Biochemist: The target is a MafI family immunity protein from Rathayibacter: MDKKLQALREQQLSDLLERTIGMMNPDQAQRVTDYLDHGEYALCLDQLAYELSEIDEPLPTNVIQTIVSLGTTMGLDPRSWQVLRSE

The starting nanobody, numbered sequentially, is: QVQLQESGGGLVQAGGSLTLSCAVSGLPNNRYIIGWFRQAPGKEREFVAAILLLAPVTYYTDSVKGRFTISRDNAKNTVFLQMNSLKPEDTAVYYCAAIKLSNIAGLGSPEEYEYWGQGTQVTVSS

Predicted structure:
């Protein structure tokens, strides 16, 4: 992955993490952040979608839209986020 | 180079208030937690409070809840510990420290923190 794409993924996932970190308990946050710290951007997004799917409360629509957009761009299996529901 | 520097310590009467500051520079990214620890003479360092740099998510040890408030500025380069209703048992050297967000399970464990300030003395007289 070239340096410009790496920087873009870092920014995109950090911004998404900022918006979602308060919805997760410490163990969930640790798992997601660990992937980002090791440059595993696809795994980071996939893990984040999974952790957010464990929350009973609906997610903000813009969070779901961002996850879908990034996941599509990264070529991830859409089954990781199809279960996420907004109000 | 990562630097953490505490300020704002001093002598205060019981029931009084103090605000400690922790100036933070040189961290490689904003995925760190800034925590406050305190150490009374002859005691081990104990966790007091923490705040994420990424978002205003906070944690407190039970003995300070409702009395202490941790916050950060908009630039995220300074973390504050507002200490109200101070008691003599709050007397300690207060340290700020930084731990990776990915190590948050070790939030209360001083050995898990990568960077430490020099400490600032808080003395609460009866």
């Amino acid at each position: 992955m070239d340096k410009k794409l790496q920087a873009l993924r870092e920014q995109q996932l950090s911004d998404l993490l900022e918006r979602t970190i308060g919805m997760m308990n410490p163990d969930q946050a640790q798992r997601v952040t660990d992937y980002l710290d090791h440059g595993e951007y696809a795994l980071c997004l996939d893990q984040l979608a999974y952790e957010l799917s464990e929350i009973d409360e609906p997610l903000p629509t813009n969070v779901i839209q961002t996850i879908v957009s990034l996941g599509t761009t990264m070529g991830l299996d859409p089954r990781s986020w199809q279960v996420l529901r907004s109000e | 180079q990562v630097q953490l520097q505490e300020s704002g310590g001093g002598l205060v009467q019981a029931g009084g208030s103090l605000t400690l500051s922790c100036a933070v520079s040189g961290l490689p990214n904003n995925r760190y937690i800034i925590g406050w620890f305190r150490q009374a003479p002859g005691k081990e360092r104990e966790f007091v409070a923490a705040i994420l740099l990424l978002a205003p998510v906070t944690y407190y040890t039970d003995s300070v809840k409702g009395r202490f408030t941790i916050s950060r500025d908009n630039a995220k380069n300074t973390v504050f510990l507002q200490m109200n209703s101070l008691k003599p048992e709050d007397t300690a050297v207060y340290y700020c420290a930084a731990i990776k967000l990915s190590n948050i399970a070790g939030l209360g464990s001083p050995e898990e923190y990568e960077y430490w300030g020099q400490g600032t003395q808080v003395t609460v007289s009866s």

Structural biologist: Every structure and binding effect here is inferred by computation, not observed.

Biochemist: What does R31N do in the nanobody's CDR1?

Structural biologist: The predicted effect is strongly negative. R31 forms salt bridges with the target's E10 and D37, hydrogen-bonds to S14 and rests against L36. The variant cannot be placed reliably on the target. Asparagine, short and polar, may replace neither arginine's charge nor its nonpolar stem.

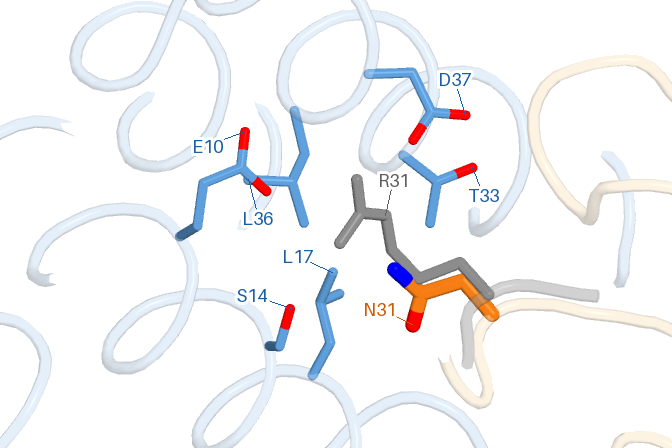
R31N near target E10, S14, L36 and D37, with the old side chain gray, the new one orange and target residues blue. Only one of the repeated predictions is pictured each time, with dashes for its possible hydrogen bonds; the text goes by what most predictions agree on, which may be fewer bonds.

Biochemist: What about L101A, S102P, N103V and I104V together in CDR3?

Structural biologist: That also has a strongly negative predicted effect. This stretch normally lies along the target's helix from P26 to D37, and the altered loop finds no dependable position. Smaller side chains at 101 and 104 offer less nonpolar surface, and proline lacks serine's hydroxyl, but the causes cannot be separated.

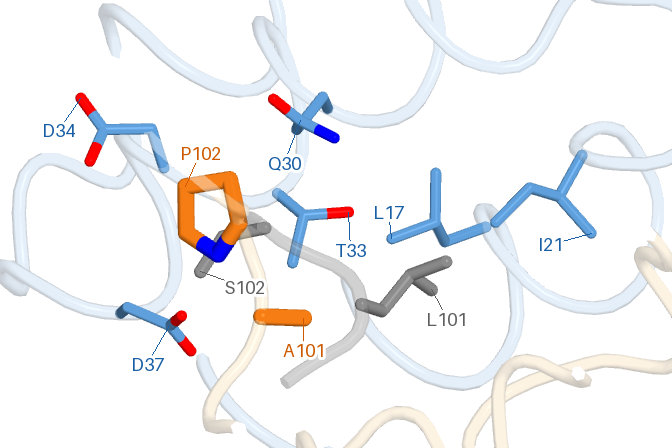
S102P and L101A beside target I21, T33, D34 and D37.

Biochemist: And combining R31Y, Y59F, L101W and A105Y?

Structural biologist: The predicted effect is very negative, and the binding geometry becomes uncertain. Large rings arrive where L101 meets target T33, where A105's backbone bonds to Q30 and where R31 pairs with acids. Crowding is plausible. The starting nanobody remains the best design so far.

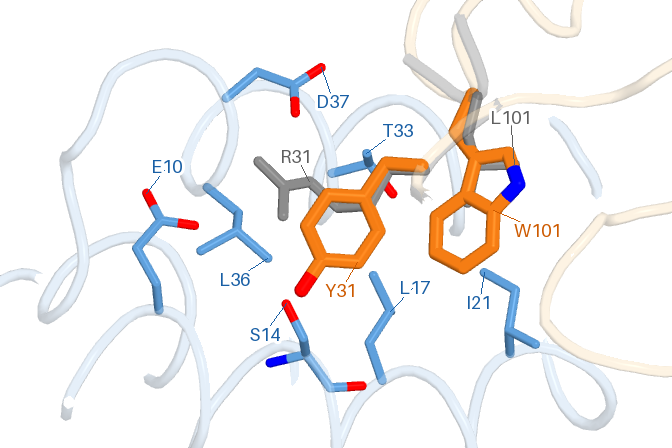
R31Y and L101W laid onto the earlier design's pose, near target E10, T33, L36 and D37.

Biochemist: How does S102N fare alone?

Structural biologist: Its predicted effect is negative. S102 touches target T33 and D34 and hydrogen-bonds to D37. Asparagine keeps these interactions and adds a hydrogen bond to D34, so the contacts don't explain the decline. An extra hydrogen bond need not mean a better design.

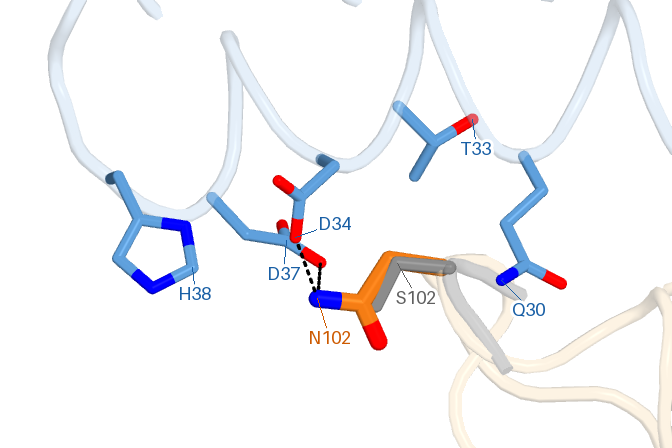
S102N with target T33, D34 and D37.

Biochemist: Suppose we take L52F, L101Y, S102T and I104F together.

Structural biologist: The predicted effect is sharply negative, with no trustworthy complex. The original aliphatic residues make nonpolar contacts: L52 with target I21, L101 with T33, and I104 with P26 and Q30. Rigid aromatic rings may fit these surfaces poorly, though no single substitution can be blamed.

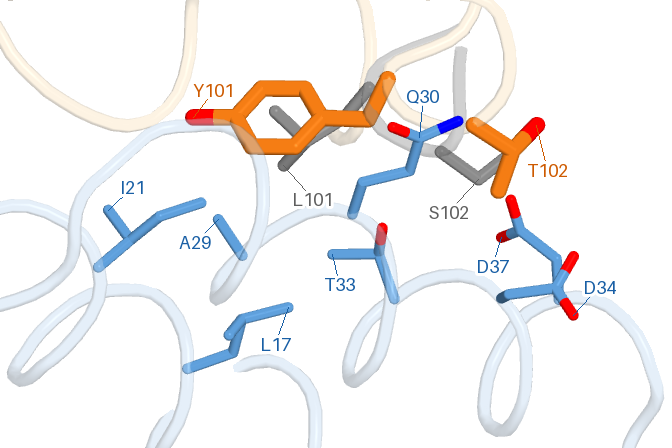
S102T and L101Y near target I21, T33, D34 and D37.

Biochemist: What happens with S102V?

Structural biologist: The predicted effect is neutral, so serine stays. Valine still touches target T33 and D34 but cannot hydrogen-bond to D37. Elsewhere, the binder's I104 gains contact with A29, while R31 loses its bond to S14. The serine hydroxyl appears dispensable.

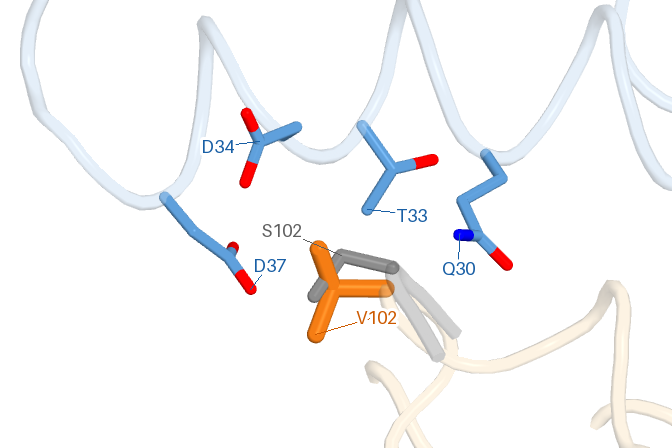
S102V alongside target T33, D34 and D37.

Biochemist: Back in CDR1, what does R31I give?

Structural biologist: A strongly negative predicted effect. Arginine's contacts with target E10, S14, L36 and D37 give way to an unresolved arrangement. Isoleucine is nonpolar, which could suit L36, but it branches right beside the backbone, and that shape may not fit.

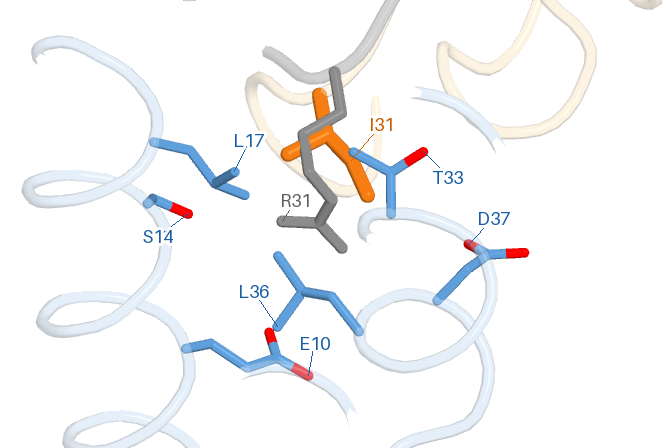
R31I near target E10, S14, L36 and D37.

Biochemist: And A55G in CDR2?

Structural biologist: Here the predicted effect is negative. A55 only grazes target E18 and I21, and glycine keeps no consistent contact. Removing the methyl group may sacrifice a small but useful fit, or loosen the loop.

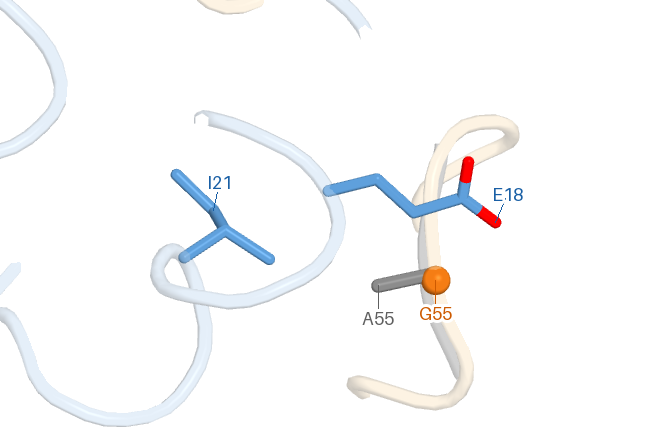
A55G opposite target E18 and I21.

Biochemist: What about L101F by itself?

Structural biologist: The predicted effect is heavily negative. Leucine sits against target T33, whereas the phenylalanine variant has no reliable placement. Both are hydrophobic, so the site probably selects for shape as well.

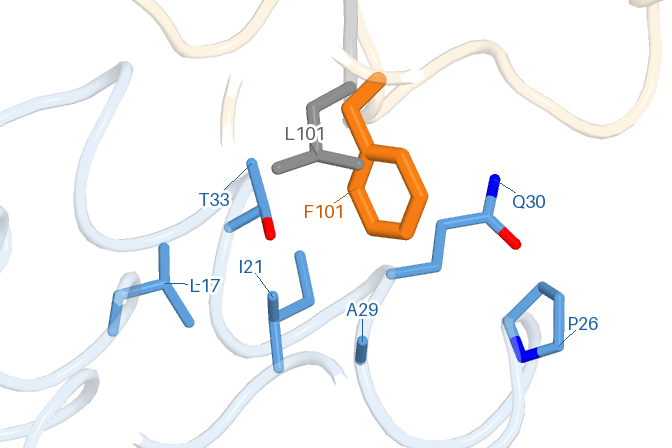
L101F among target L17, I21, A29 and T33.

Biochemist: How does I104Q compare?

Structural biologist: It too has a strongly negative predicted effect. I104 covers target P26 and Q30, and with glutamine the complex is poorly defined. A polar amide is likely a poor partner for the proline's hydrocarbon ring.

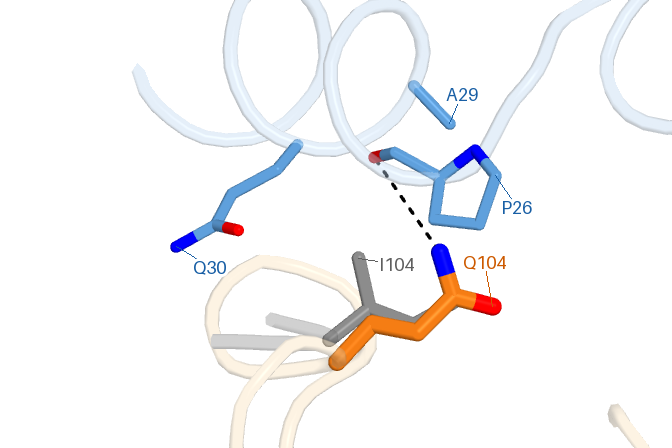
I104Q near target P26, A29 and Q30.

Biochemist: What does K100R do in CDR3?

Structural biologist: The predicted effect is essentially nil. K100 just brushes target D37, and arginine makes no lasting contact. The charge is preserved and there is little interaction to lose, which may explain the tolerance. Lysine is retained.

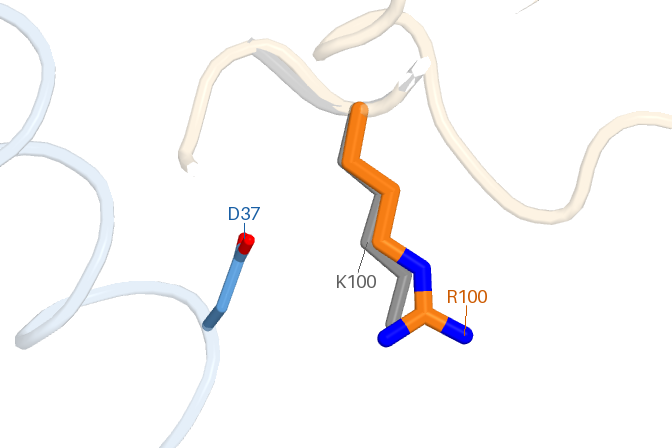
K100R with target D37.

Biochemist: And A55K?

Structural biologist: Strongly negative is the predicted effect there. Alanine's light contact with target E18 and I21 is replaced by a doubtful binding mode. Lysine could in principle pair with E18, but there may be too little room for it.

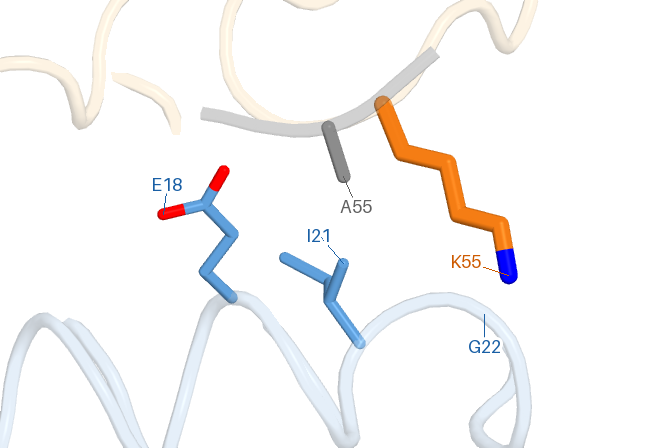
A55K facing target E18, I21 and G22.

Biochemist: What comes of R31L?

Structural biologist: The predicted effect is positive, and this becomes the best design so far. Leucine keeps the contact with target L36 while giving up the salt bridges to E10 and D37 and the hydrogen bond to S14. Those polar interactions are therefore not essential in the model. Since asparagine and isoleucine both fare badly, I infer that the site favors nonpolar surface of a particular reach and shape, which leucine and arginine's stem can both supply.

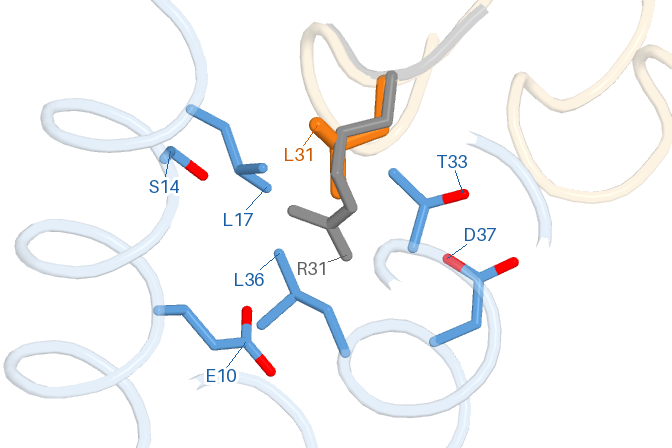
R31L beside target E10, S14, L36 and D37.

Biochemist: With L31 in place, what about L54K, V57L, Y59V and A105L?

Structural biologist: Together they have a strongly negative predicted effect and leave the docking uncertain. L54 lies against target L17 and E18, V57 skims G22, Y59 leans on P26, and A105's backbone bonds to Q30. Placing a charge beside L17 or removing the ring from P26 could hurt, but neither is isolated.

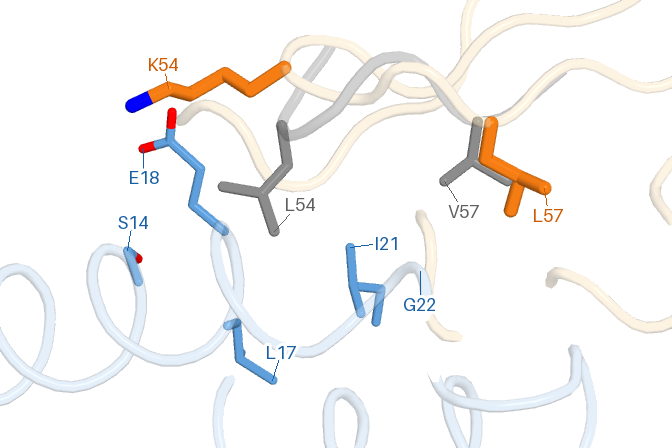
L54K and V57L laid onto the earlier design's pose, near target L17, E18, I21 and G22.

Biochemist: What does L101P do?

Structural biologist: Its predicted effect is severely negative. Leucine's contact with target T33 has no dependable counterpart in the variant. Proline shortens the side chain and constrains the backbone, so, as with phenylalanine, the trouble may be shape.

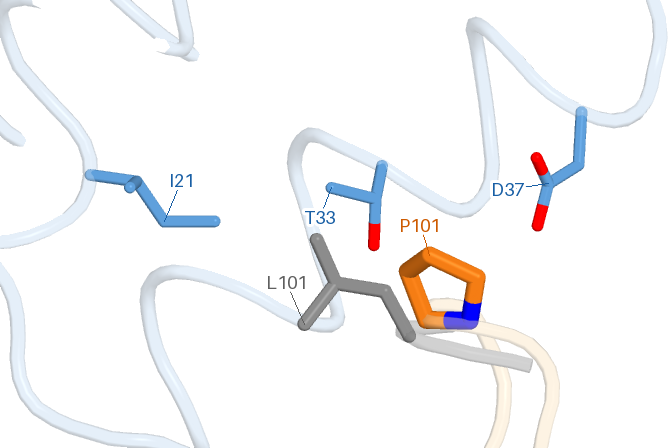
L101P near target I21, T33 and D37.

Biochemist: And A55V?

Structural biologist: The predicted effect is again strongly negative, with no settled orientation on the target. Alanine scarcely reaches target E18 and I21, yet glycine, lysine and valine all do worse. That suggests a tight spot with room for a methyl group and little more.

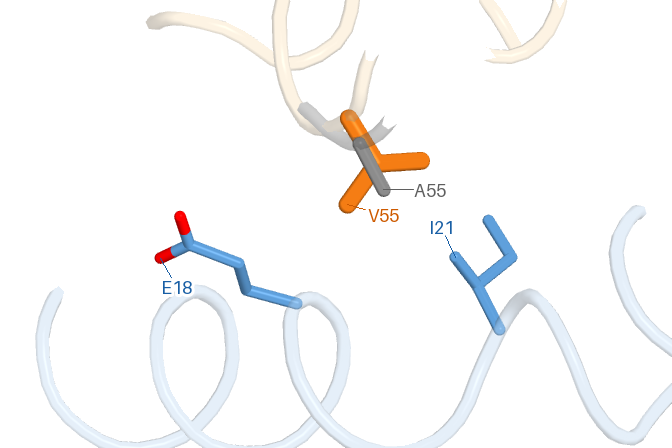
A55V opposite target E18 and I21.

Biochemist: What about L31R combined with L54I, L101V and S102E?

Structural biologist: This set has a very negative predicted effect, and no credible complex emerges. It replaces the leucines touching target L36, L17 and T33, and puts a glutamate where serine sits beside D34 and D37. Repulsion between acids is a reasonable suspect, though unproven. The R31L variant remains the best design so far.

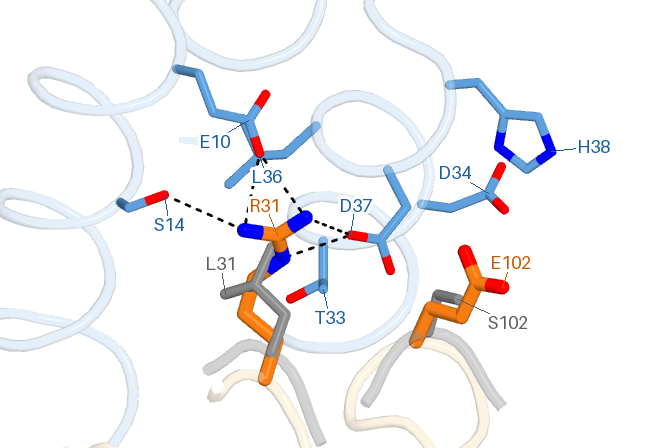
S102E and L31R near target E10, D34, L36 and D37.

Biochemist: How does S102H fare?

Structural biologist: The predicted effect is positive, making this the best design so far. Serine hydrogen-bonds to target D37, while histidine bonds to both D34 and D37 and still touches T33. Asparagine makes those bonds too and does worse, so they cannot be the whole explanation. The benefit may come from better seating overall: the binder's A55 now presses against E18, V57 against G22 and L101 against I21.

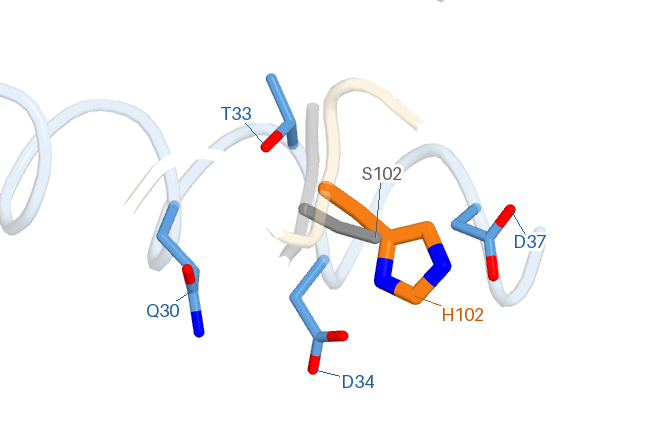
S102H with target T33, D34 and D37.

Biochemist: From there, what do N30R, I33V, H102S and L107Y do together?

Structural biologist: Their predicted effect is positive, and all are carried forward. In CDR1, the binder's N30 has no stable target contact, whereas R30 forms salt bridges with D15 and E18. Binder position 33 makes no steady contact with either side chain, and in CDR3, Y107 rests on target P26 as leucine did. The restored S102 gives up the hydrogen bond to D34 but keeps the one to D37.

Elsewhere, the binder's K100 gains a salt bridge with D37, L101 gains a backbone hydrogen bond to T33, and V57 loses its contact with G22. Better charge pairing is an appealing explanation, but no substitution can take the credit alone, and this doesn't show that serine beats histidine.

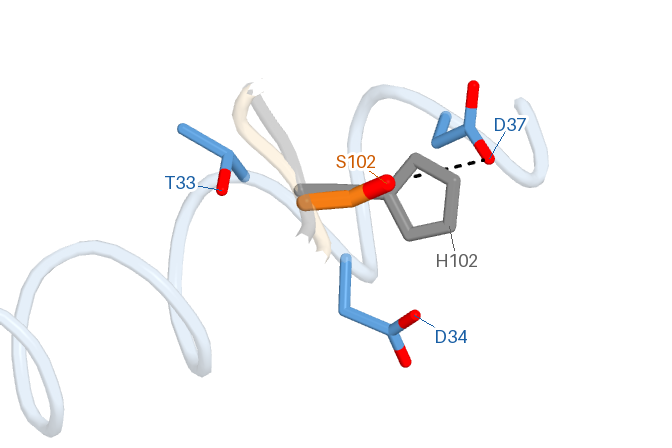
H102S beside target T33, D34 and D37.

Biochemist: Which design is best overall?

Structural biologist: That last variant, which differs from the start by N30R, R31L, I33V and L107Y. Its predicted effect relative to the start is strongly positive, and its interface is modelled with confidence. The sequence is: QVQLQESGGGLVQAGGSLTLSCAVSGLPNRLYVIGWFRQAPGKEREFVAAILLLAPVTYYTDSVKGRFTISRDNAKNTVFLQMNSLKPEDTAVYYCAAIKLSNIAGYGSPEEYEYWGQGTQVTVSS

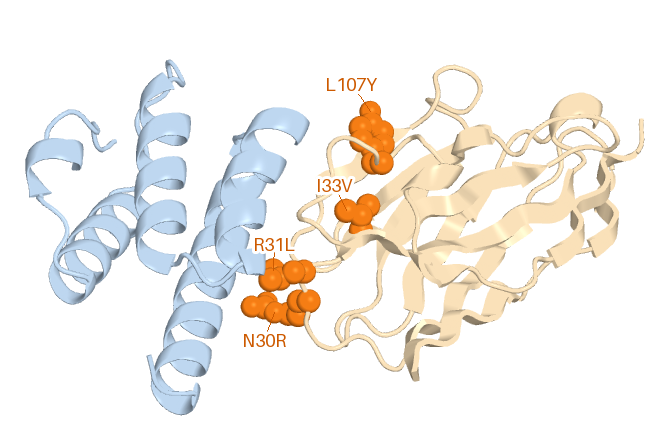
The whole final complex, with the target pale blue, the binder pale orange and side chains that differ from the start as orange spheres.

Biochemist: So what does this target want from a binder?

Structural biologist: The predictions favor closely fitting aliphatic side chains against its helices: binder L31 on target L36, L52 on I21, L54 on S14, L17 and E18, L101 on I21 and T33, and I104 on P26, A29 and Q30. Single substitutions support this at 31, 101 and 104, while the case for 52 and 54 rests on contacts and combined changes. Position 55 prefers alanine.

Around that core, the best model has the binder's Y59 and Y107 against P26, with backbone hydrogen bonds from 101 to T33 and from 104 and 105 to Q30. Positive charges meet the target's acids, R30 at D15 and E18 and K100 at D37. Position 102 accepts serine, valine or histidine, with histidine ahead as a single substitution.

The predictions argue against asparagine or isoleucine at 31, glycine or larger residues at 55, phenylalanine or proline at 101, asparagine at 102 and glutamine at 104. On this surface, they appear to favor a well-matched shape over simply adding bulk or hydrogen bonds.